The target was bacterial single-stranded DNA-binding protein.

Target sequence: MSSLNKAQVIGRLGKDPELNKTDSGSSVVNFSVATAERYRTEEGKKGEVTDWHQIKVWGGLAENCNQYLSKGSLVYVEGKMKTNKWEDDKGTTRYSTHVKAETVEFLSPKETAATEQE

Starting minibinder sequence: DYYYYYFFNVGLRIARYLARQEGVDPDDEEVRRELRRRARRFARRMARLFREAAAEGEETEEMTYEAIQIAREAIREFTEYIRRARAQ

Co-folded model of the target and the binder:
Amino acid sequence: MSSLNKAQVIGRLGKDPELNKTDSGSSVVNFSVATAERYRTEEGKKGEVTDWHQIKVWGGLAENCNQYLSKGSLVYVEGKMKTNKWEDDKGTTRYSTHVKAETVEFLSPKETAATEQE
Amino acid sequence: DYYYYYFFNVGLRIARYLARQEGVDPDDEEVRRELRRRARRFARRMARLFREAAAEGEETEEMTYEAIQIAREAIREFTEYIRRARAQ
């Protein structure tokens, strides 16, 4: 009857957020979040696999993300998976998946907040 | 102190968000009390970790791992309580 679409990601930003405005004046920000999984080979050697998750944030939350997040910030993100589909000029179907964030919480207190006194 | 209150508010916002996703009223008196109790535990653990990192002036992969584990455990604790509250 109904469906479930939920994504939870905790990790660090790979670069500073990019804030944009739509023609209607709505704010949108995009950033990527890295998650890492550590493992060992049968020989005992250590390895790590990193996945990058594309996050899109709208509105006032986007403005907050742009103001307070930077490369390396640790965040909690929850939202819905969204996939864009289009055909390129060769007729090949293309896909792009991101998390449309419903909440973003900043797990790295910013340096300026620590010095500004609350 | 600063880190404690910072993470208490972060934890509480996460807990309240999760409650709403499950249809549990985060402003119900008992629910509010139980979510705040768990947010305080989250805040204490994160504040300790980040005070130590701030004193050293650096962040390590091990500190990141610990922060993520603390957050994962807090989310589990919030979720377990919320689902019990929903079942009532």

Every statement about binding rests on a prediction, as structures and outcomes alike were computed rather than measured.

## Design 1

The binder received phenylalanine in place of Tyr17, lysine in place of Gln21 and tryptophan in place of Phe50. On helix 1, Tyr17 had rested against target Glu78, Glu102 and Thr103, hydrogen-bonding to Glu102, while Gln21 grazed both glutamates. Phe50, on helix 2, had met target Pro109.

The design was predicted to bind more tightly than the starting binder and became the current lead. Phe17 kept the packing without the hydrogen bond, Lys21 formed a salt bridge with target Glu102 despite nearby Lys80, and Trp50 covered target Ser108 as well as Pro109. The charge pair, the larger ring or both may have helped.

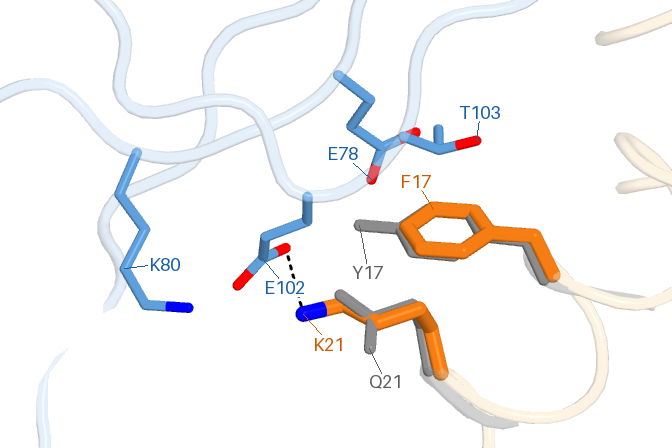
Phenylalanine in place of Tyr17 and lysine in place of Gln21, with old side chains gray, new ones orange, and target Glu78, Lys80, Glu102 and Thr103 blue. Throughout, dashed lines are the polar contacts of just the one model drawn; a bond that most other predictions lack is treated as absent in the text.

## Design 2

The edits were glutamine in place of Lys21, serine in place of loop residue Glu59 and tyrosine in place of Glu62 on helix 3. The old residues had formed salt bridges with target Glu102, Arg12 and Arg38, respectively.

Predicted binding was weaker than for the current lead. Gln21 only brushed the target, and Ser59 and Tyr62 found no stable partners, suggesting that the lost charge pairs had been useful collectively.

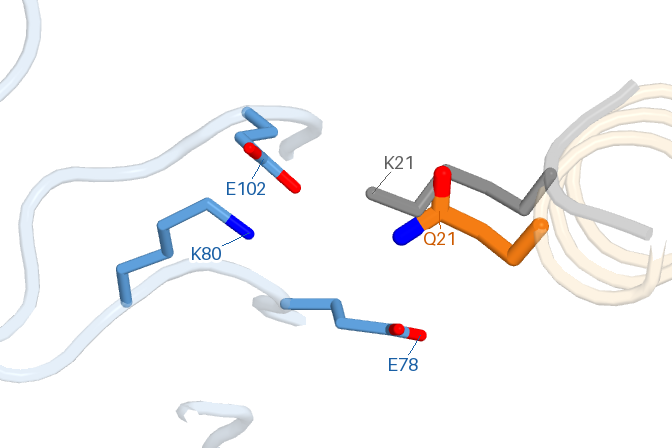
Glutamine in place of Lys21, beside target Glu78, Lys80 and Glu102.

## Design 3

This design carried phenylalanine in place of Tyr2, threonine in place of Ile14, tyrosine in place of Phe42 and leucine in place of Glu62. Tyr2 had contacted target Pro109 and Thr112, and Ile14 target Tyr76 and Glu105. Phe42 had grazed target Leu107, while Glu62 paired with target Arg38.

It was predicted to bind far more weakly and could not be placed reliably on the target. Smaller, polar Thr14 may have weakened the packing against Tyr76, but no edit could be singled out.

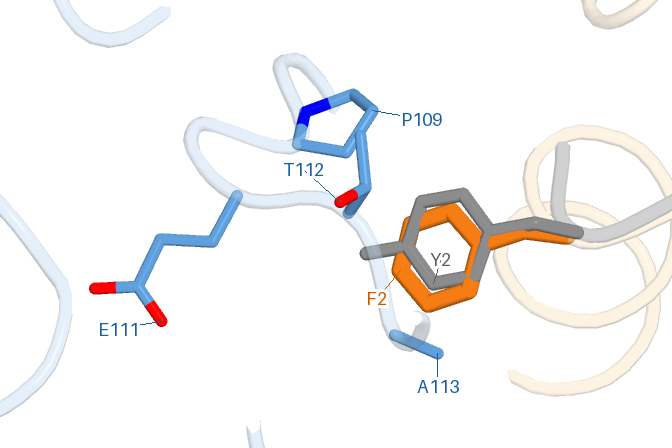
Phenylalanine in place of Tyr2, overlaid on the earlier pose near target Pro109 and Thr112.

## Design 4

Tyrosine in place of Val10 accompanied glutamate in place of Thr64 and lysine in place of Ala67. Val10 had lightly touched target Glu105, Phe106 and Leu107. On helix 3, Thr64 had hydrogen-bonded to target Arg12, and Ala67 had skimmed target Leu74.

These edits were expected to reduce affinity greatly. No dependable bound model emerged, so crowding by Tyr10 and an unfavorable charge beside Leu74 remained conjectures.

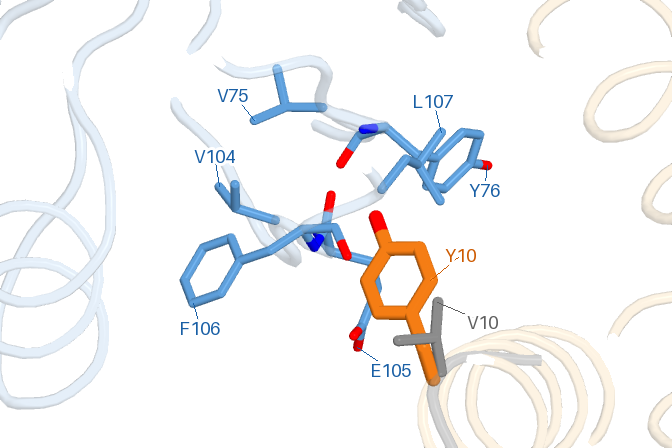
Tyrosine in place of Val10, overlaid on the earlier pose near target Tyr76, Glu105, Phe106 and Leu107.

## Design 5

Helix 1 received glutamine in place of Tyr2, phenylalanine in place of Tyr5 and isoleucine in place of Val10. Tyr2 had lain against target Pro109 and Thr112, Tyr5 had lacked a stable partner, and Val10 had just reached target residues Glu105 to Leu107.

The design was predicted to bind more weakly. Ile10 pressed against Glu105, while Gln2 merely grazed target Ala113. Either the lost ring at position 2 or the extra bulk at position 10 could have been responsible.

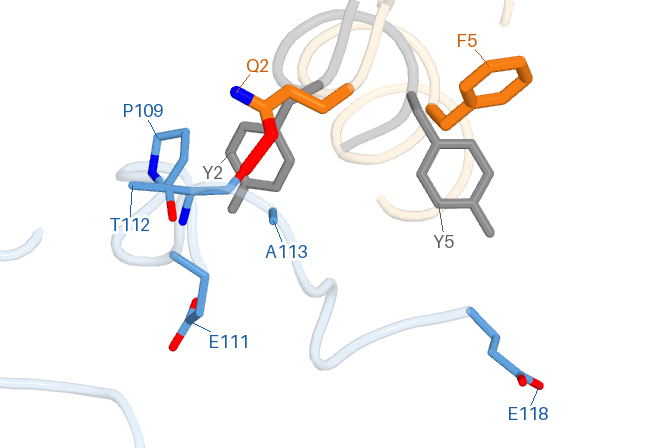
Glutamine in place of Tyr2 and phenylalanine in place of Tyr5, with target Pro109, Thr112 and Ala113.

## Design 6

The edits were phenylalanine in place of Tyr2, threonine in place of Met46, valine in place of Glu61 and valine in place of Ile75. Tyr2 had met target Pro109 and Thr112, and Met46 had brushed target Leu107. Glu61 had paired with target Arg38, while Ile75 leaned on target Tyr76.

Predicted binding was weaker. Phe2 and Val75 still reached Pro109 and Tyr76, respectively, but Thr46 lost contact and Val61 could form no salt bridge. Several small losses may have accumulated.

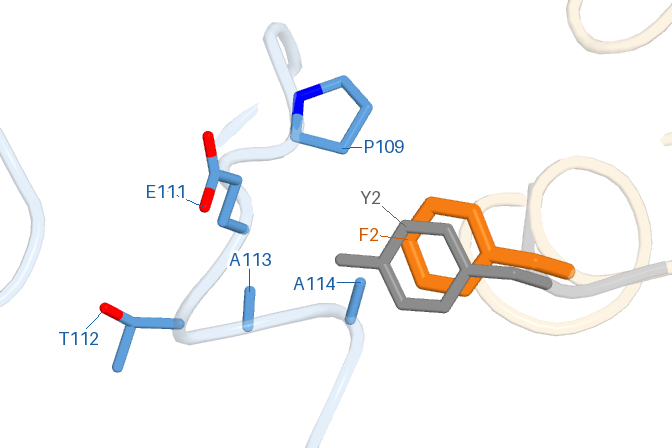
Phenylalanine in place of Tyr2, with target Pro109, Thr112 and Ala114.

## Design 7

Helix 2 took valine in place of Leu49, and helix 3 took arginine in place of Tyr65 and glutamine in place of Arg76. None of the old residues had consistently touched the target.

Predicted binding was stronger, and all three edits passed into the current lead. Only Arg65 reached the target, lying against its Arg38. Arginines can stack despite their like charges, but the contacts did not clearly explain the gain.

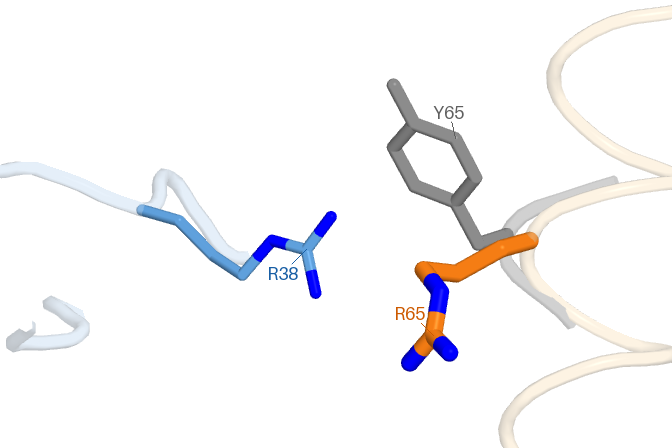
Arginine in place of Tyr65, beside target Arg38.

## Design 8

Helix 1 carried histidine in place of Tyr6, isoleucine in place of Val10 and leucine in place of Arg13. Tyr6 had hydrogen-bonded to the backbone of target Phe106 and covered target Pro109. Val10 had skimmed target residues Glu105 to Leu107, and Arg13 had formed a salt bridge with Glu105.

This combination was predicted to bind much more weakly. His6 kept the hydrogen bond but lost Pro109, while Ile10 and Leu13 both lay against Glu105. Surrounding that carboxylate with hydrocarbon while removing its positive partner was probably costly.

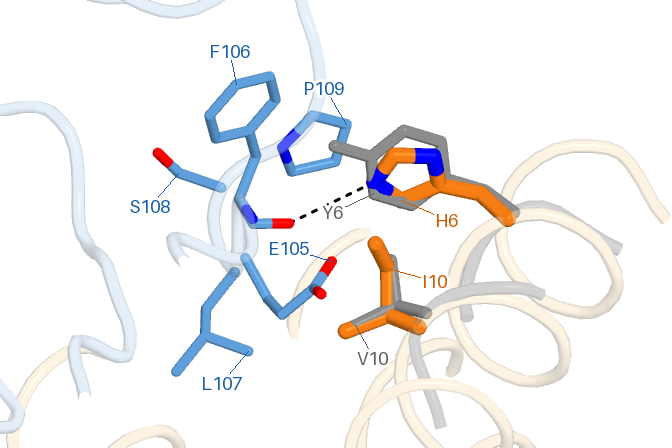
Histidine in place of Tyr6 and isoleucine in place of Val10, along target residues Glu105 to Pro109.

## Design 9

Proline in place of Tyr6 came with asparagine in place of Phe7 and glutamine in place of Leu18. Tyr6 had engaged target Phe106 and Pro109, and Phe7 target Leu107 and Pro109. Leu18 had grazed target Gln8, Tyr76 and Glu78.

The edits were expected to reduce affinity. Pro6 lost contact and Asn7 scarcely reached Leu107, although Gln18 hydrogen-bonded to Tyr76 and binder Trp50 gained packing against target Leu74 and Leu107. Exchanging Tyr6 for proline, which can also distort helices, plausibly outweighed those gains.

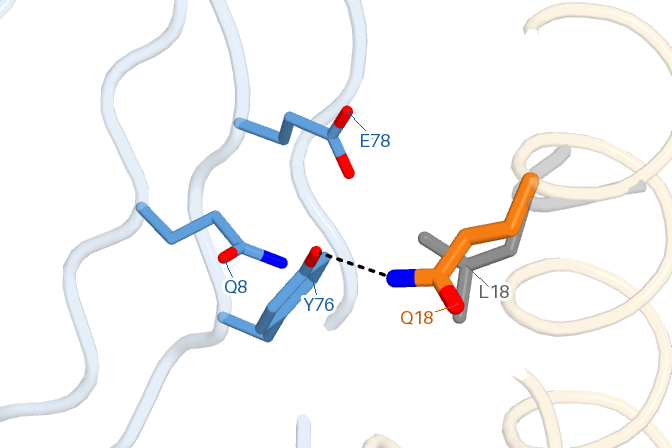
Glutamine in place of Leu18, with target Gln8, Tyr76 and Glu78.

## Design 10

The binder took isoleucine in place of Tyr3, serine in place of Lys21 and valine in place of Glu59. Tyr3 had rested on target Pro109, while Lys21 and Glu59 had paired with target Glu102 and Arg12, respectively.

Predicted binding was far weaker. Those contacts disappeared, as did the hydrogen bond from binder Thr64 to Arg12. New links from binder Ser21 and Glu22 to target Lys6, and from binder Glu61 to Arg12, apparently could not compensate.

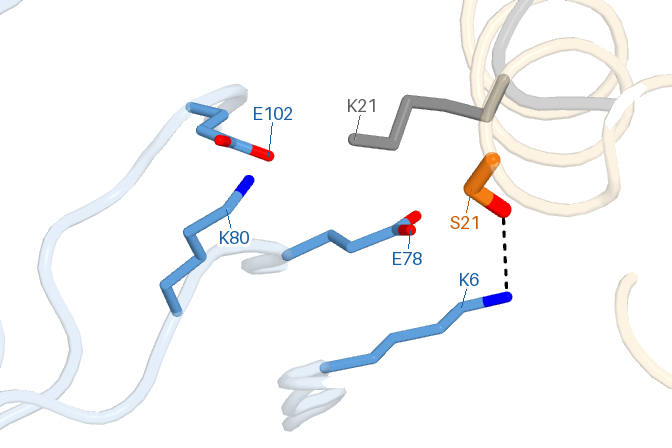
Serine in place of Lys21, with target Lys6, Glu78, Lys80 and Glu102.

## Design 11

The edits were serine in place of Phe7, asparagine in place of Asp27, tyrosine in place of Thr64 and isoleucine in place of Arg72. Phe7 had covered target Leu107 and Pro109, and Thr64 had hydrogen-bonded to target Arg12. Arg72 had brushed target Ile10, while Asp27, in a loop, had no stable target partner.

The design was predicted to bind more tightly and became the current lead. Tyr64 lay against target Arg12 and Leu74. Ser7 made no lasting contact and binder Glu59 lost its salt bridge, but binder Tyr6 added packing and a backbone hydrogen bond at target Ser108, and binder Val10 settled against Leu107. Broader coverage by Tyr64 and closer seating of helix 1 may both have contributed.

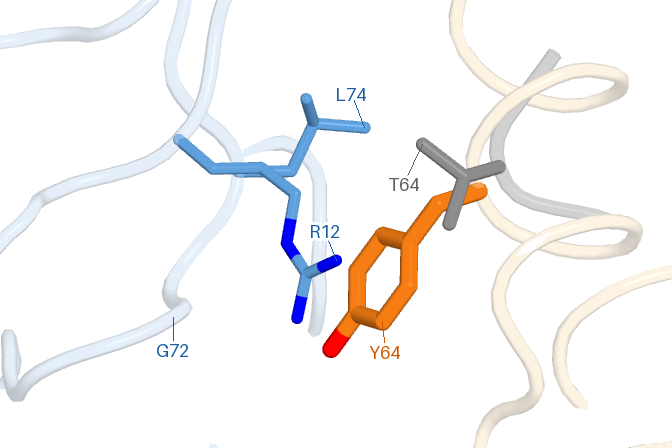
Tyrosine in place of Thr64, with target Arg12, Gly72 and Leu74.

## Design 12

This design combined glutamine in place of Arg13, glycine in place of Ala67, phenylalanine in place of Ile68 and leucine in place of Ala71. Arg13 had paired with target Glu105, and Ile68 had nestled against target Ile10 and Leu74. Ala67 had grazed Leu74, and Ala71 target Ile10 and Leu107.

A large reduction in affinity was expected, and the binder's placement was uncertain. Possible causes included the lost charge, crowding of the hydrophobic patch and loosening of helix 3 by glycine.

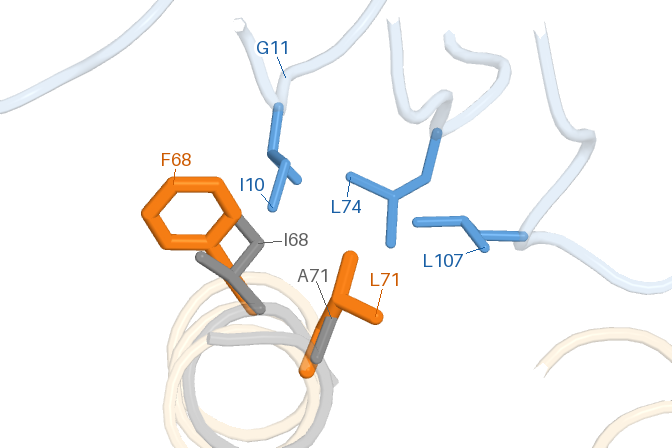
Phenylalanine in place of Ile68 and leucine in place of Ala71, overlaid on the earlier pose near target Ile10, Leu74 and Leu107.

## Design 13

The binder received lysine in place of Tyr5, valine in place of Trp50, arginine in place of Ala54 and tryptophan in place of Ile75. Trp50 had spanned target Leu74, Leu107, Ser108 and Pro109, hydrogen-bonding to the Leu107 backbone, and Ile75 had met target Tyr76. The other two had lacked stable contacts.

It was predicted to bind far more weakly, with no trustworthy bound arrangement. Valine offers neither tryptophan's broad face nor its side-chain hydrogen bond, a likely loss, though Trp75 may also have been too bulky.

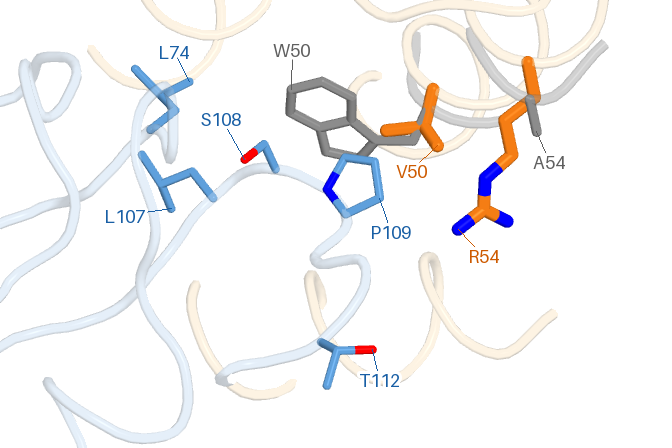
Valine in place of Trp50 and arginine in place of Ala54, overlaid on the earlier pose near target Leu74, Leu107, Ser108 and Pro109.

## Design 14

Tyrosine in place of Leu18 accompanied leucine in place of Ala54 and phenylalanine in place of Tyr64. Leu18 had skimmed target Gln8, Tyr76 and Glu78, Ala54 had made no lasting contact, and Tyr64 had covered target Arg12 and Leu74.

Predicted binding was weaker. Tyr18 nevertheless hydrogen-bonded to Gln8, Tyr76 and Glu78, and Phe64 preserved the ring's contacts. Binder Val10 lost its packing against target Leu107, so the larger Tyr18 may have shifted helix 1.

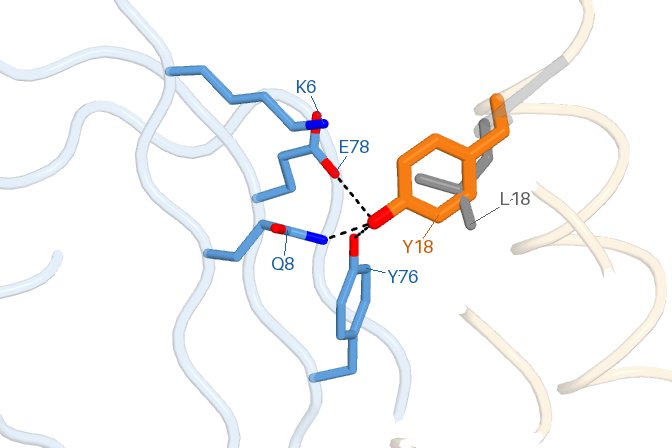
Tyrosine in place of Leu18, with target Lys6, Gln8, Tyr76 and Glu78.

## Design 15

The edits were asparagine in place of Tyr5, glutamate in place of Arg13 and methionine in place of Ala71. Tyr5 had lacked a stable partner, Arg13 had paired with target Glu105, and Ala71 had lightly touched target Ile10 and Leu107.

Together they were expected to reduce affinity sharply. Met71 packed against Ile10 and Leu107, while binder Val10 lost its hold on the latter. Glu13 faced Glu105, and this switch from attraction to repulsion probably contributed.

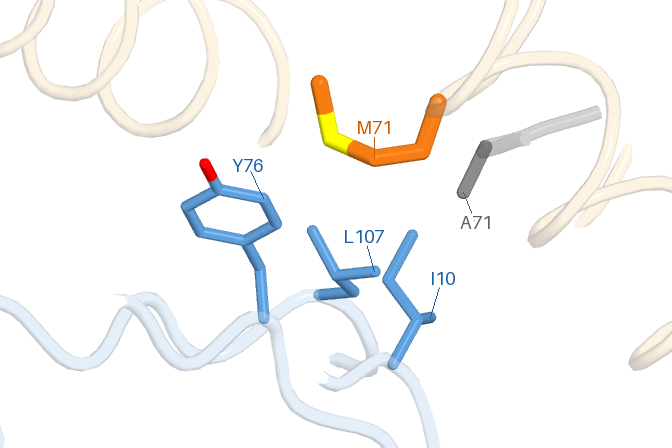
Methionine in place of Ala71, with target Ile10, Tyr76 and Leu107.

## Design 16

This design had glutamate in place of Lys21, phenylalanine in place of Trp50 and threonine in place of Tyr64. Lys21 had paired with target Glu102. Both rings had contacted target Leu74, with Trp50 also covering target Leu107 to Pro109, and Tyr64 target Arg12.

It was predicted to bind more weakly. Glu21 paired with target Lys6 but sat near target Glu78 and Glu102. Phe50 lost the backbone hydrogen bond, and neither it nor Thr64 packed against Leu74. Repulsion and reduced coverage probably outweighed the restored polar links from binder Thr64 and Glu59 to Arg12.

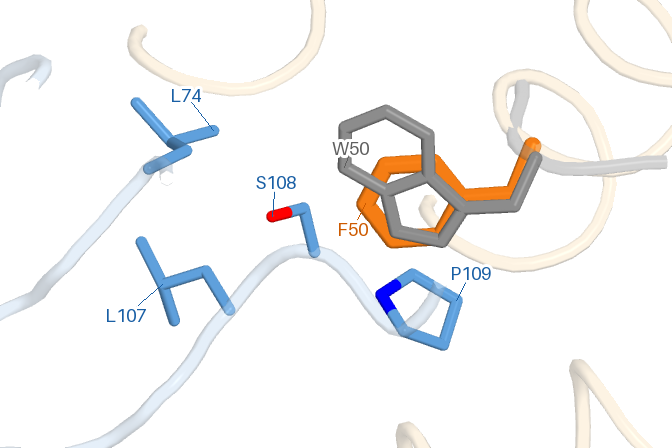
Phenylalanine in place of Trp50, with target Leu74, Leu107, Ser108 and Pro109.

## Design 17

The binder took tryptophan in place of Arg13, isoleucine in place of Leu18 and phenylalanine in place of Ala71. Arg13 had paired with target Glu105. Leu18 had brushed target Gln8, Tyr76 and Glu78, and Ala71 target Ile10 and Leu107.

Predicted binding was much weaker. Trp13 hardly reached Glu105 and Ile18 lost contact. Phe71 lay against Tyr76, Glu105 and Leu107, while binder Val10 lost its packing on Leu107. The missing salt bridge and crowding at position 71 were both plausible causes.

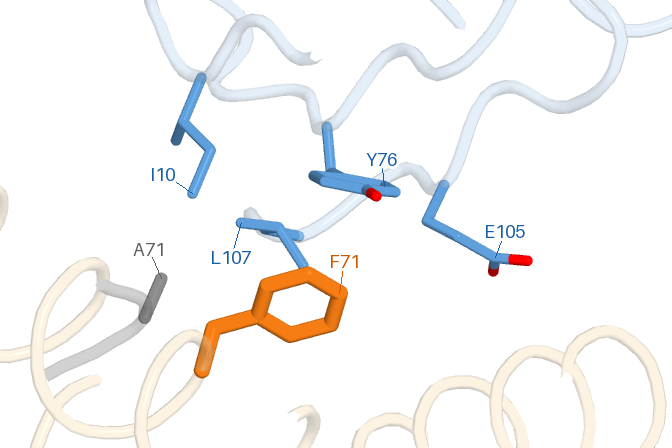
Phenylalanine in place of Ala71, with target Ile10, Tyr76, Glu105 and Leu107.

## What the predictions favored

Design 11 was the best overall and was predicted to bind far more tightly than the starting binder, with a confidently modelled interface. It combined the edits of designs 1, 7 and 11.

Final sequence: DYYYYYSFNVGLRIARFLARKEGVDPNDEEVRRELRRRARRFARRMARVWREAAAEGEETEEMYREAIQIAIEAIQEFTEYIRRARAQ

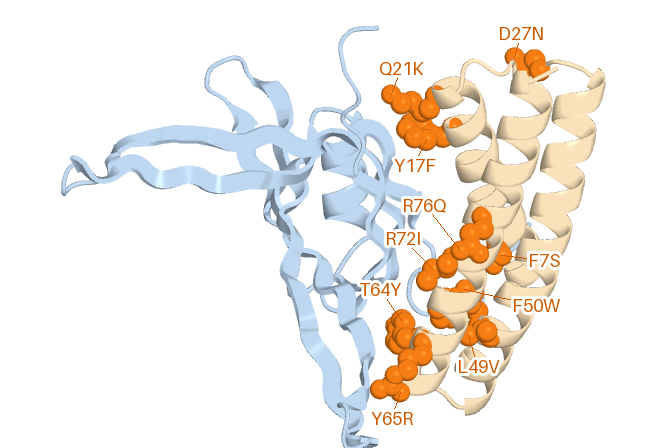
The whole final complex, with the target pale blue, the binder pale orange and side chains that differ from the start as orange spheres.

Along binder helix 1, the predictions favored Tyr3 and Tyr6 against target Pro109, with Tyr6 also hydrogen-bonding to the target backbone. Compact Val10 met target Leu107, Ile14 met target Tyr76, and Phe17 lay across target Glu78, Glu102 and Thr103. Positive side chains at binder positions 13 and 21 complemented target Glu105 and Glu102.

On the other helices, they favored large aromatics around target Leu74, with Trp50 extending to target Pro109 and bonding to the Leu107 backbone, and Tyr64 reaching target Arg12, which also paired with binder Glu61. Aliphatic Ile68 and Ile75 covered target Ile10, Leu74 and Tyr76.

The predictions disfavored designs that replaced binder Arg13, Tyr6 or Lys21, shrank Trp50, enlarged Val10 or Ala71, or set acidic residues beside the target's glutamates. These preferences were inferred from grouped edits, and Ala71 in particular never changed without Arg13. Overall, the predictions favored preserving matched charges and close packing over adding hydrogen bonds or bulk at their expense.